Interviewer: The target is the putative Se/S carrier protein-like domain-containing protein from a Clostridiales bacterium: MYKDISLFMPRRKVMEYVVAAFRSRASVVAFYEYLRNRRVNAEIVNTPKEAGVGCGLSVKFSPRIFVYVKNAVFSSGIKNFAGFFLVKTVAGRRFVKSI

The starting binder is an antibody Fv: VH: QVQLVQSGAEVKKPGSSVKVSCKASGGIIRNYVISWVRQAPGQGLEWMGWILPILDLTNYAQKFQGRVIITADESSNTAYMELNSLKSEDTAVYYCAKLNVRVSPRPGEGPVSYLDIWGQGTMVTVSS VL: DIVLTQTPLSLPVSLGDQASISCRSSQSLDDGKGGIYLHWYLQKPGQSPKLLIYKTSNRASGVPDRFSGSGSGTDFTLKISRVEAEDLGVYFCSQVNLNPPTTFGAGTKLELK

Where do they meet?

Designer: Heavy-chain CDR-H2 lays hydrophobic side chains on the target's P63, F66, V67, L86 and I99. CDR-H3 covers the target helix around Y68 and N71 and hydrogen-bonds to N37, R38 and R39. Light-chain CDR-L3 meets target R64 and Y68. Numbering is sequential along each chain. Every structure and effect here is a model's prediction, plausible but unverified by experiment.

Interviewer: Light-chain L98, in CDR-L3, rests on target Y68. Is L98Y likely to strengthen binding?

Designer: Yes, likely, and this mutant becomes the working design. Tyrosine keeps that contact, adds target R64 and I65, and hydrogen-bonds to the Y68 backbone. Its reach and polar tip probably outweigh losses elsewhere, including the bond from heavy-chain N31 to target K70.

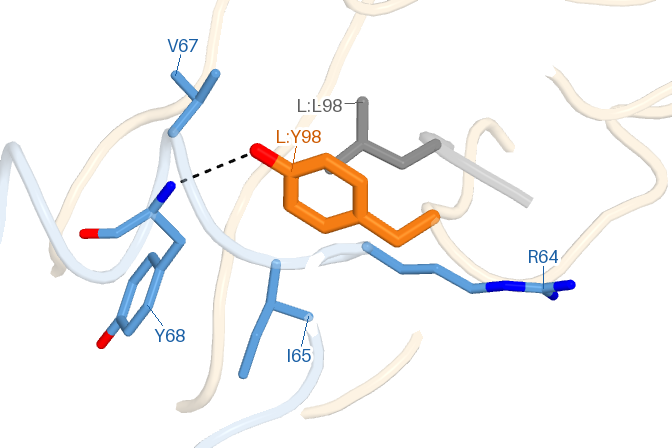
Light-chain L98Y beside target R64, I65, V67 and Y68, with the old side chain gray, the new one orange and the target's residues blue. Here and below, any dashes link polar atoms that lie close in one sampled model; the description keeps to bonds found in a majority of the models.

Interviewer: Heavy-chain L55, in CDR-H2, lies against target P63, F66 and I99. L55H: keep or toss, binding-wise?

Designer: Toss; predicted binding worsens greatly. The model cannot place this mutant with confidence. A polar imidazole is probably a poor substitute for leucine on so hydrophobic a patch.

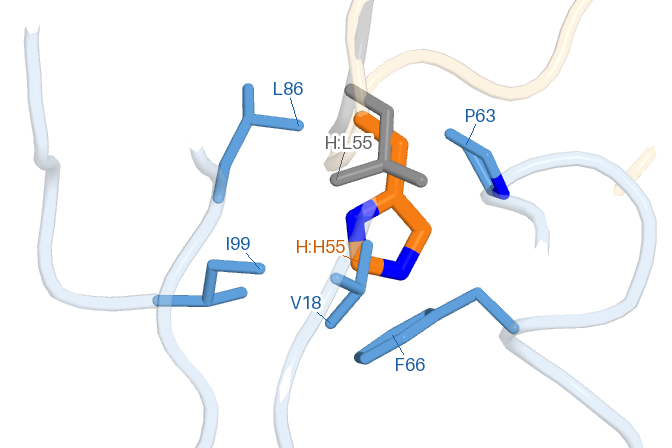
Heavy-chain L55H, overlaid on the working design's pose, with target P63, F66, L86 and I99.

Interviewer: Nearby, heavy-chain L57 touches target P63 and R64. Assume L57E is introduced. Is binding predicted to drop?

Designer: Yes, steeply, and no reliable pose emerges. Glutamate could in principle pair with arginine, but this position seems to need a nonpolar surface against the proline and the arginine's hydrocarbon stem.

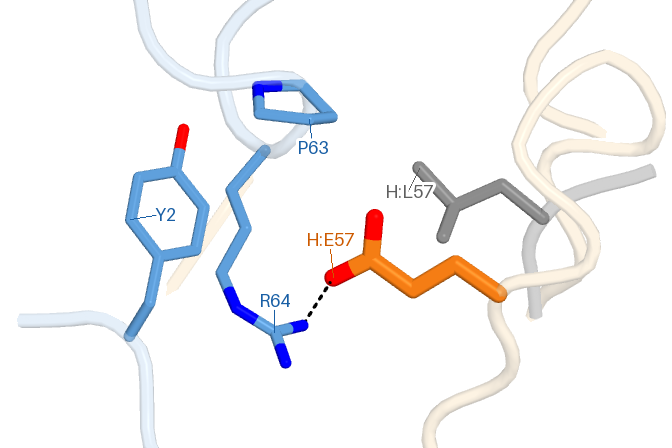
Heavy-chain L57E with target Y2, P63 and R64.

Interviewer: In CDR-H3, heavy-chain V101 contacts target V67 and Y68, and its backbone bonds to N71. How does V101D alter the interaction?

Designer: It is predicted to be greatly diminished. Aspartate finds no lasting contact, the binder shifts, and CDR-H2 loses contacts with target F66, V67 and I99. Burying a charge against that helix face probably costs too much.

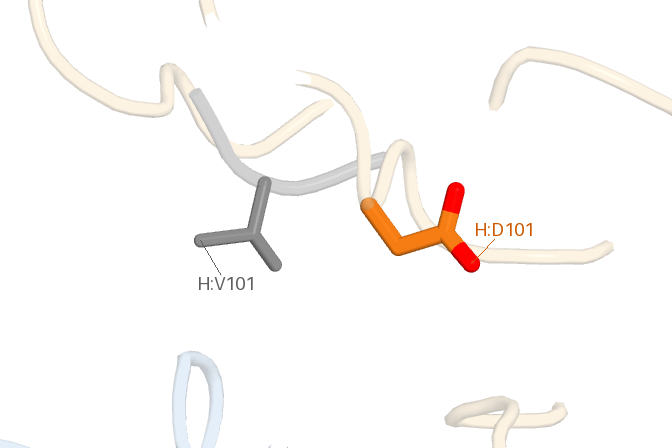
Heavy-chain V101D in superimposed binders, with no target residue close enough to draw.

Interviewer: Light-chain Y98 sits against target R64, I65 and Y68. Rate Y98E as a change to binding.

Designer: Most likely very harmful. Glutamate hydrogen-bonds to target S62 instead, in a displaced pose that again strips contacts from CDR-H2. A short, charged side chain apparently cannot replace the ring's packing.

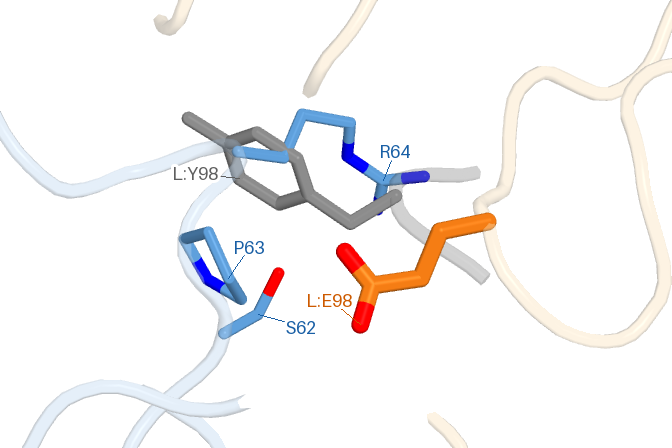
Light-chain Y98E in superimposed binders, with target S62, P63 and R64.

Interviewer: Heavy-chain E109, in CDR-H3, only grazes target N37 and R38. Is E109H likely to strengthen binding?

Designer: No, it probably weakens it, so glutamate stays. Histidine grazes the same residues, so the contacts don't explain the loss. A negative charge may be useful near the target's arginines.

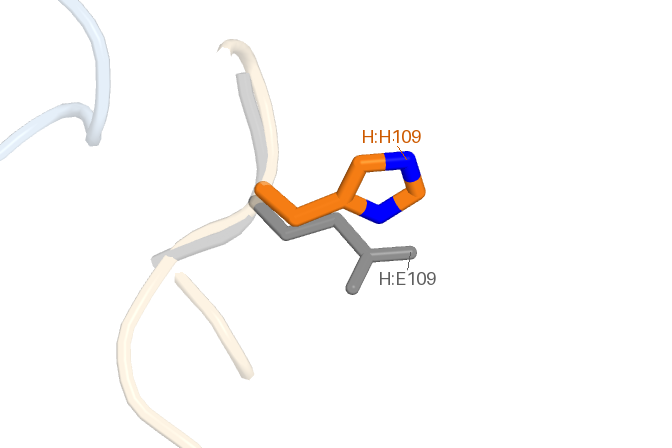
Heavy-chain E109H, with no target residue near enough to show.

Interviewer: Heavy-chain S113, also in CDR-H3, initially bonds to target Y68 but has no stable contact in the working design. Keep or toss S113F?

Designer: Keep; predicted binding improves, and this is the new working design. Phenylalanine shows no consistent target contact in this comparison either, so the cause is unclear. Its bulk might help brace the long loop.

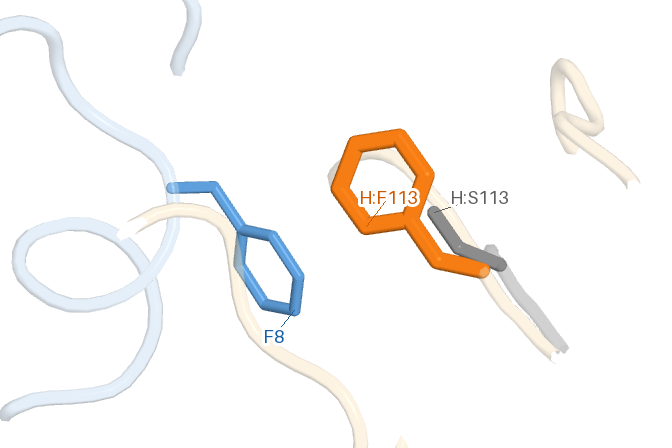
Heavy-chain S113F in superimposed binders, with target F8.

Interviewer: Heavy-chain L52, in CDR-H2, presses on target F66 and V67. With L52V, is binding predicted to drop?

Designer: Yes, sharply, and the mutant has no trustworthy pose. Valine is still hydrophobic, but it is shorter and branches nearer the backbone. Reach and shape evidently count here too.

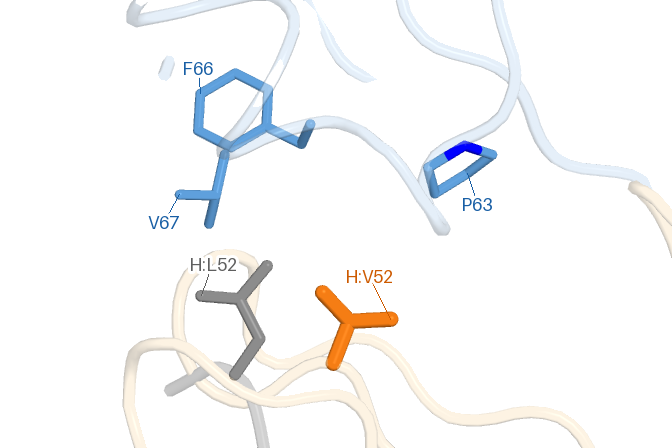
Heavy-chain L52V with target P63, F66 and V67.

Interviewer: Light-chain Y98 now contacts target R64 and I65 and bonds to the R64 backbone. What does Y98F do to the interaction?

Designer: The prediction is a much weaker one. Phenylalanine keeps only the R64 packing, the pose moves, and heavy-chain V101 loses its bond to target N71. Only a hydroxyl is removed, which suggests it helps position the ring. It cannot be a general requirement, since the starting leucine lacks one too.

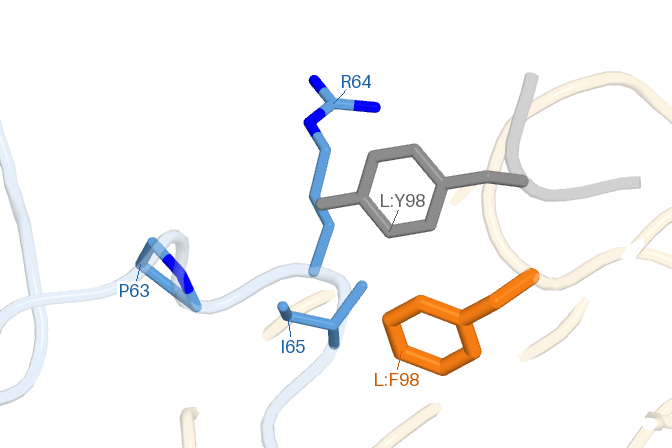
Light-chain Y98F in superimposed binders, with target P63, R64 and I65.

Interviewer: Light-chain N99, in CDR-L3, starts out bonded to target R64 but now has no steady partner. How do you rate N99F?

Designer: Neutral, most likely, so asparagine stays. The ring settles against target R64, yet that contact seems to add too little to matter.

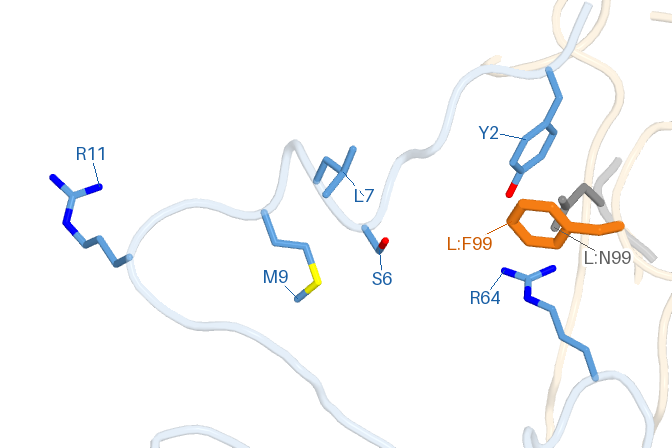
Light-chain N99F with target residues including L7, M9, R11 and R64.

Interviewer: Back at light-chain Y98, with its contacts to target R64 and I65, is Y98Q likely to strengthen binding?

Designer: No, it probably weakens it severely. Glutamine merely brushes target S62 and R64, and the binder slides, costing CDR-H2 contacts with F66, V67 and I99. Hydrogen-bonding ability alone seems insufficient; tyrosine combines it with a broad, rigid packing surface.

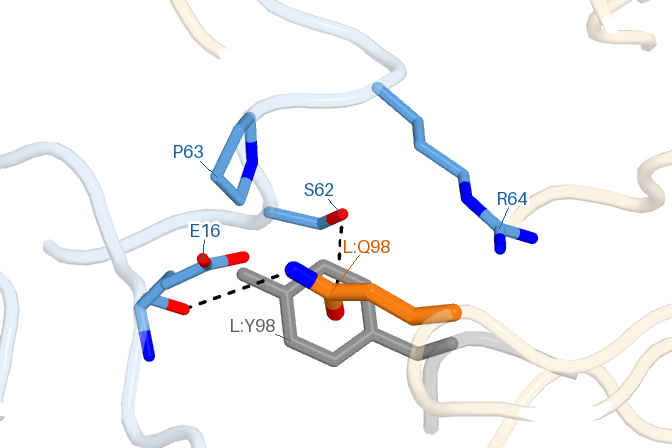
Light-chain Y98Q in superimposed binders, with target E16, S62, P63 and R64.

Interviewer: The backbone of heavy-chain G108, in CDR-H3, bonds to target R39 and to the backbone of N37. G108Q: keep or toss?

Designer: Toss; modelled binding is far worse. The R39 bond survives, but the N37 bond goes and the pose changes. Glycine probably permits a bend or close approach that glutamine cannot manage.

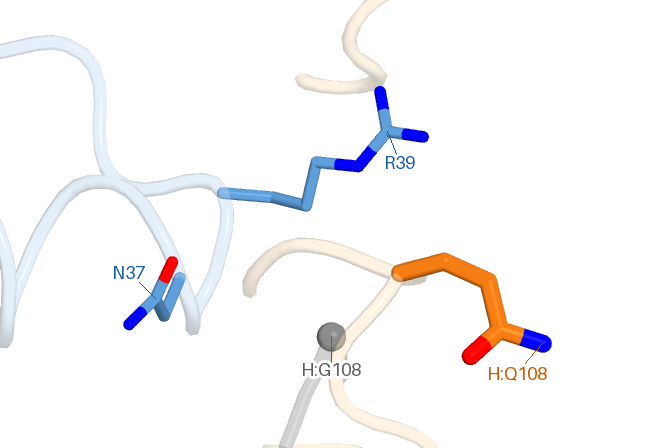
Heavy-chain G108Q with target N37 and R39.

Interviewer: Light-chain D30, in CDR-L1, has no regular contact with the target. Suppose it becomes D30N. Is binding predicted to fall?

Designer: No, it's predicted to stay about level, and aspartate is retained. Asparagine makes no regular contact either, so this charge appears to matter little.

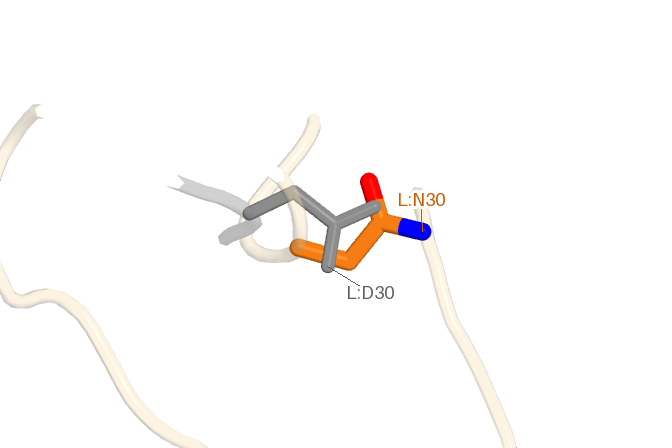
Light-chain D30N, with no target residue within drawing range.

Interviewer: Light-chain P101, in CDR-L3, also lacks a steady target contact. State how P101R alters the interaction.

Designer: It is predicted to be enhanced, and the mutant becomes the working design. Arginine makes no steady contact itself, but light-chain N99 and P100 now lie against target R64, with N99 adding a backbone hydrogen bond. Meanwhile light-chain Y98 gives up its packing on R64 and I65. Replacing proline probably lets the loop resettle.

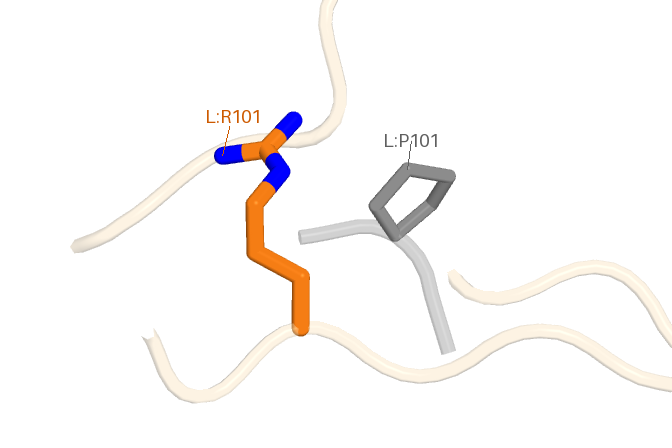
Light-chain P101R, with no target residue close enough to appear.

Interviewer: So light-chain P100 now leans on target R64. Rate P100E.

Designer: Harmful, most likely, so proline stays. Glutamate only skims target R64 and I65, and heavy-chain W50 loses its own contact with R64. That arginine seems better served by snug packing than by an opposite charge here.

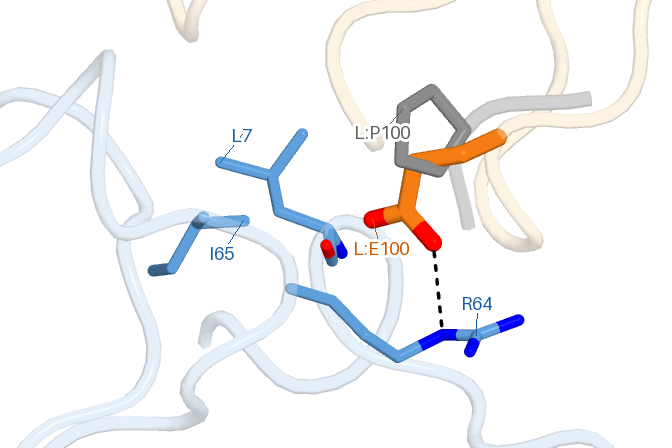
Light-chain P100E in superimposed binders, with target L7, R64 and I65.

Interviewer: Heavy-chain V103, in CDR-H3, nestles among target Y34, Y68, N71, A72 and S75. Is V103N likely to strengthen binding?

Designer: No, it probably weakens it a great deal. Asparagine hydrogen-bonds to both tyrosines but packs only against Y68. Backbone bonds also vanish, from heavy-chain V101 and S104 to target N71 and R38, and from light-chain N99 to R64. Filling this pocket with nonpolar atoms seems worth more than the new bonds.

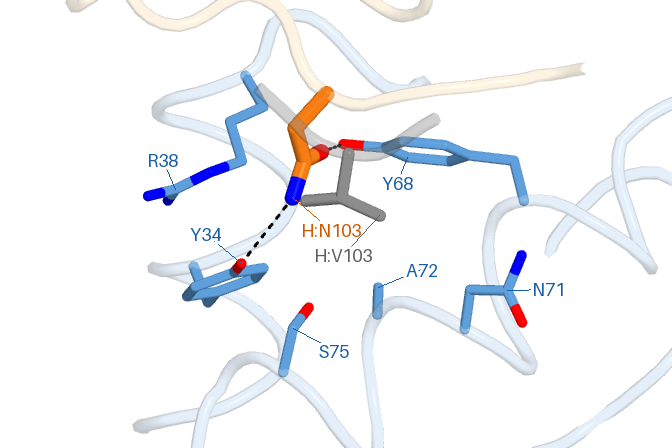
Heavy-chain V103N with target Y34, R38, Y68, N71, A72 and S75.

Interviewer: Heavy-chain L57 still rests on target P63 and R64. Keep or toss L57Y?

Designer: Either; predicted binding is about the same, and leucine stays. Tyrosine preserves both contacts and reaches target E16. Set beside the glutamate mutant, this suggests the position accepts extra bulk provided it has a nonpolar face.

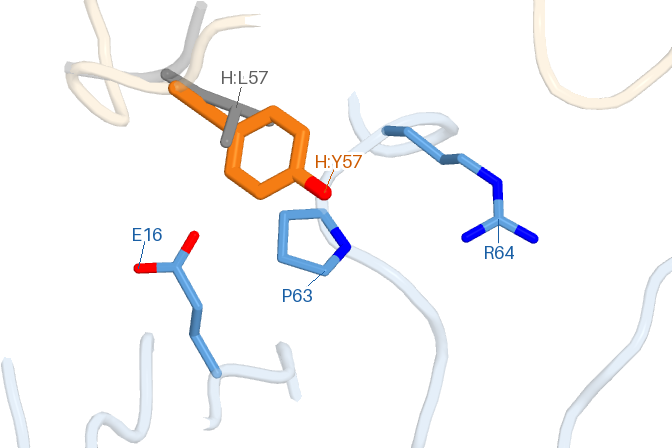
Heavy-chain L57Y with target E16, P63 and R64.

Interviewer: Heavy-chain P105, in CDR-H3, bonds through its backbone to target R38. Assume P105K is introduced. Is binding predicted to drop?

Designer: No, it's predicted to hold roughly steady, and the working design is unchanged. Lysine has only a glancing contact with R38, so that particular bond may be dispensable.

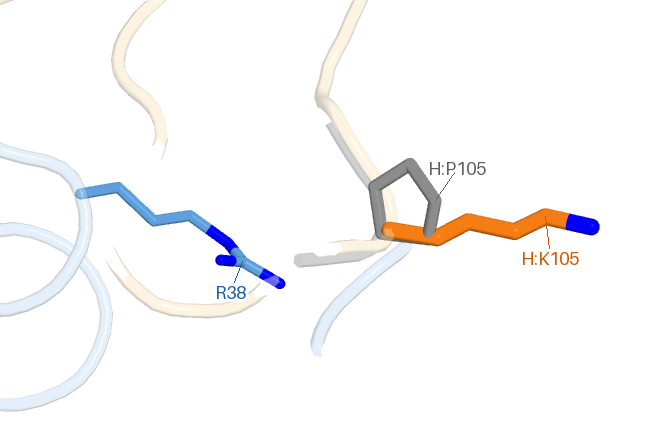
Heavy-chain P105K with target R38.

Interviewer: Which design comes out best overall?

Designer: The one carrying light-chain L98Y and P101R and heavy-chain S113F. It is predicted to bind far better than the start, with a confidently modelled interface. In that model, heavy-chain F113 does rest on target Y68, while light-chain Y98 no longer shows a steady contact, so individual contacts deserve some caution.

Its sequence is: VH: QVQLVQSGAEVKKPGSSVKVSCKASGGIIRNYVISWVRQAPGQGLEWMGWILPILDLTNYAQKFQGRVIITADESSNTAYMELNSLKSEDTAVYYCAKLNVRVSPRPGEGPVFYLDIWGQGTMVTVSS VL: DIVLTQTPLSLPVSLGDQASISCRSSQSLDDGKGGIYLHWYLQKPGQSPKLLIYKTSNRASGVPDRFSGSGSGTDFTLKISRVEAEDLGVYFCSQVNYNPRTTFGAGTKLELK

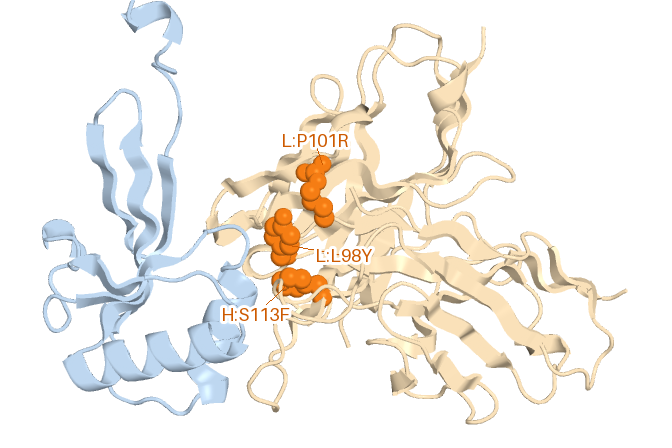
The whole final complex, with the target pale blue, the binder pale orange and the side chains that differ from the start as orange spheres.

Interviewer: What does this target want from a binder?

Designer: The predictions favor well-fitted hydrophobic side chains along its P63 to A72 stretch. That means leucines at heavy-chain 52 and 55 against target F66 and its neighbors, leucine or tyrosine at 57, and valines at 101 and 103 around target Y68 and N71. Heavy-chain 113 does better as phenylalanine, and glycine at 108 preserves the backbone pairing with target N37.

On the light-chain side, they favor tyrosine at 98, proline at 100 against target R64, and arginine at 101, probably for its effect on the loop. Light-chain 30 and 99 and heavy-chain 105 tolerate the changes tried.

They argue against polar or charged replacements in the hydrophobic contacts, shortening heavy-chain L52, swapping heavy-chain E109 for histidine, and adding glutamates simply because target R64 is nearby.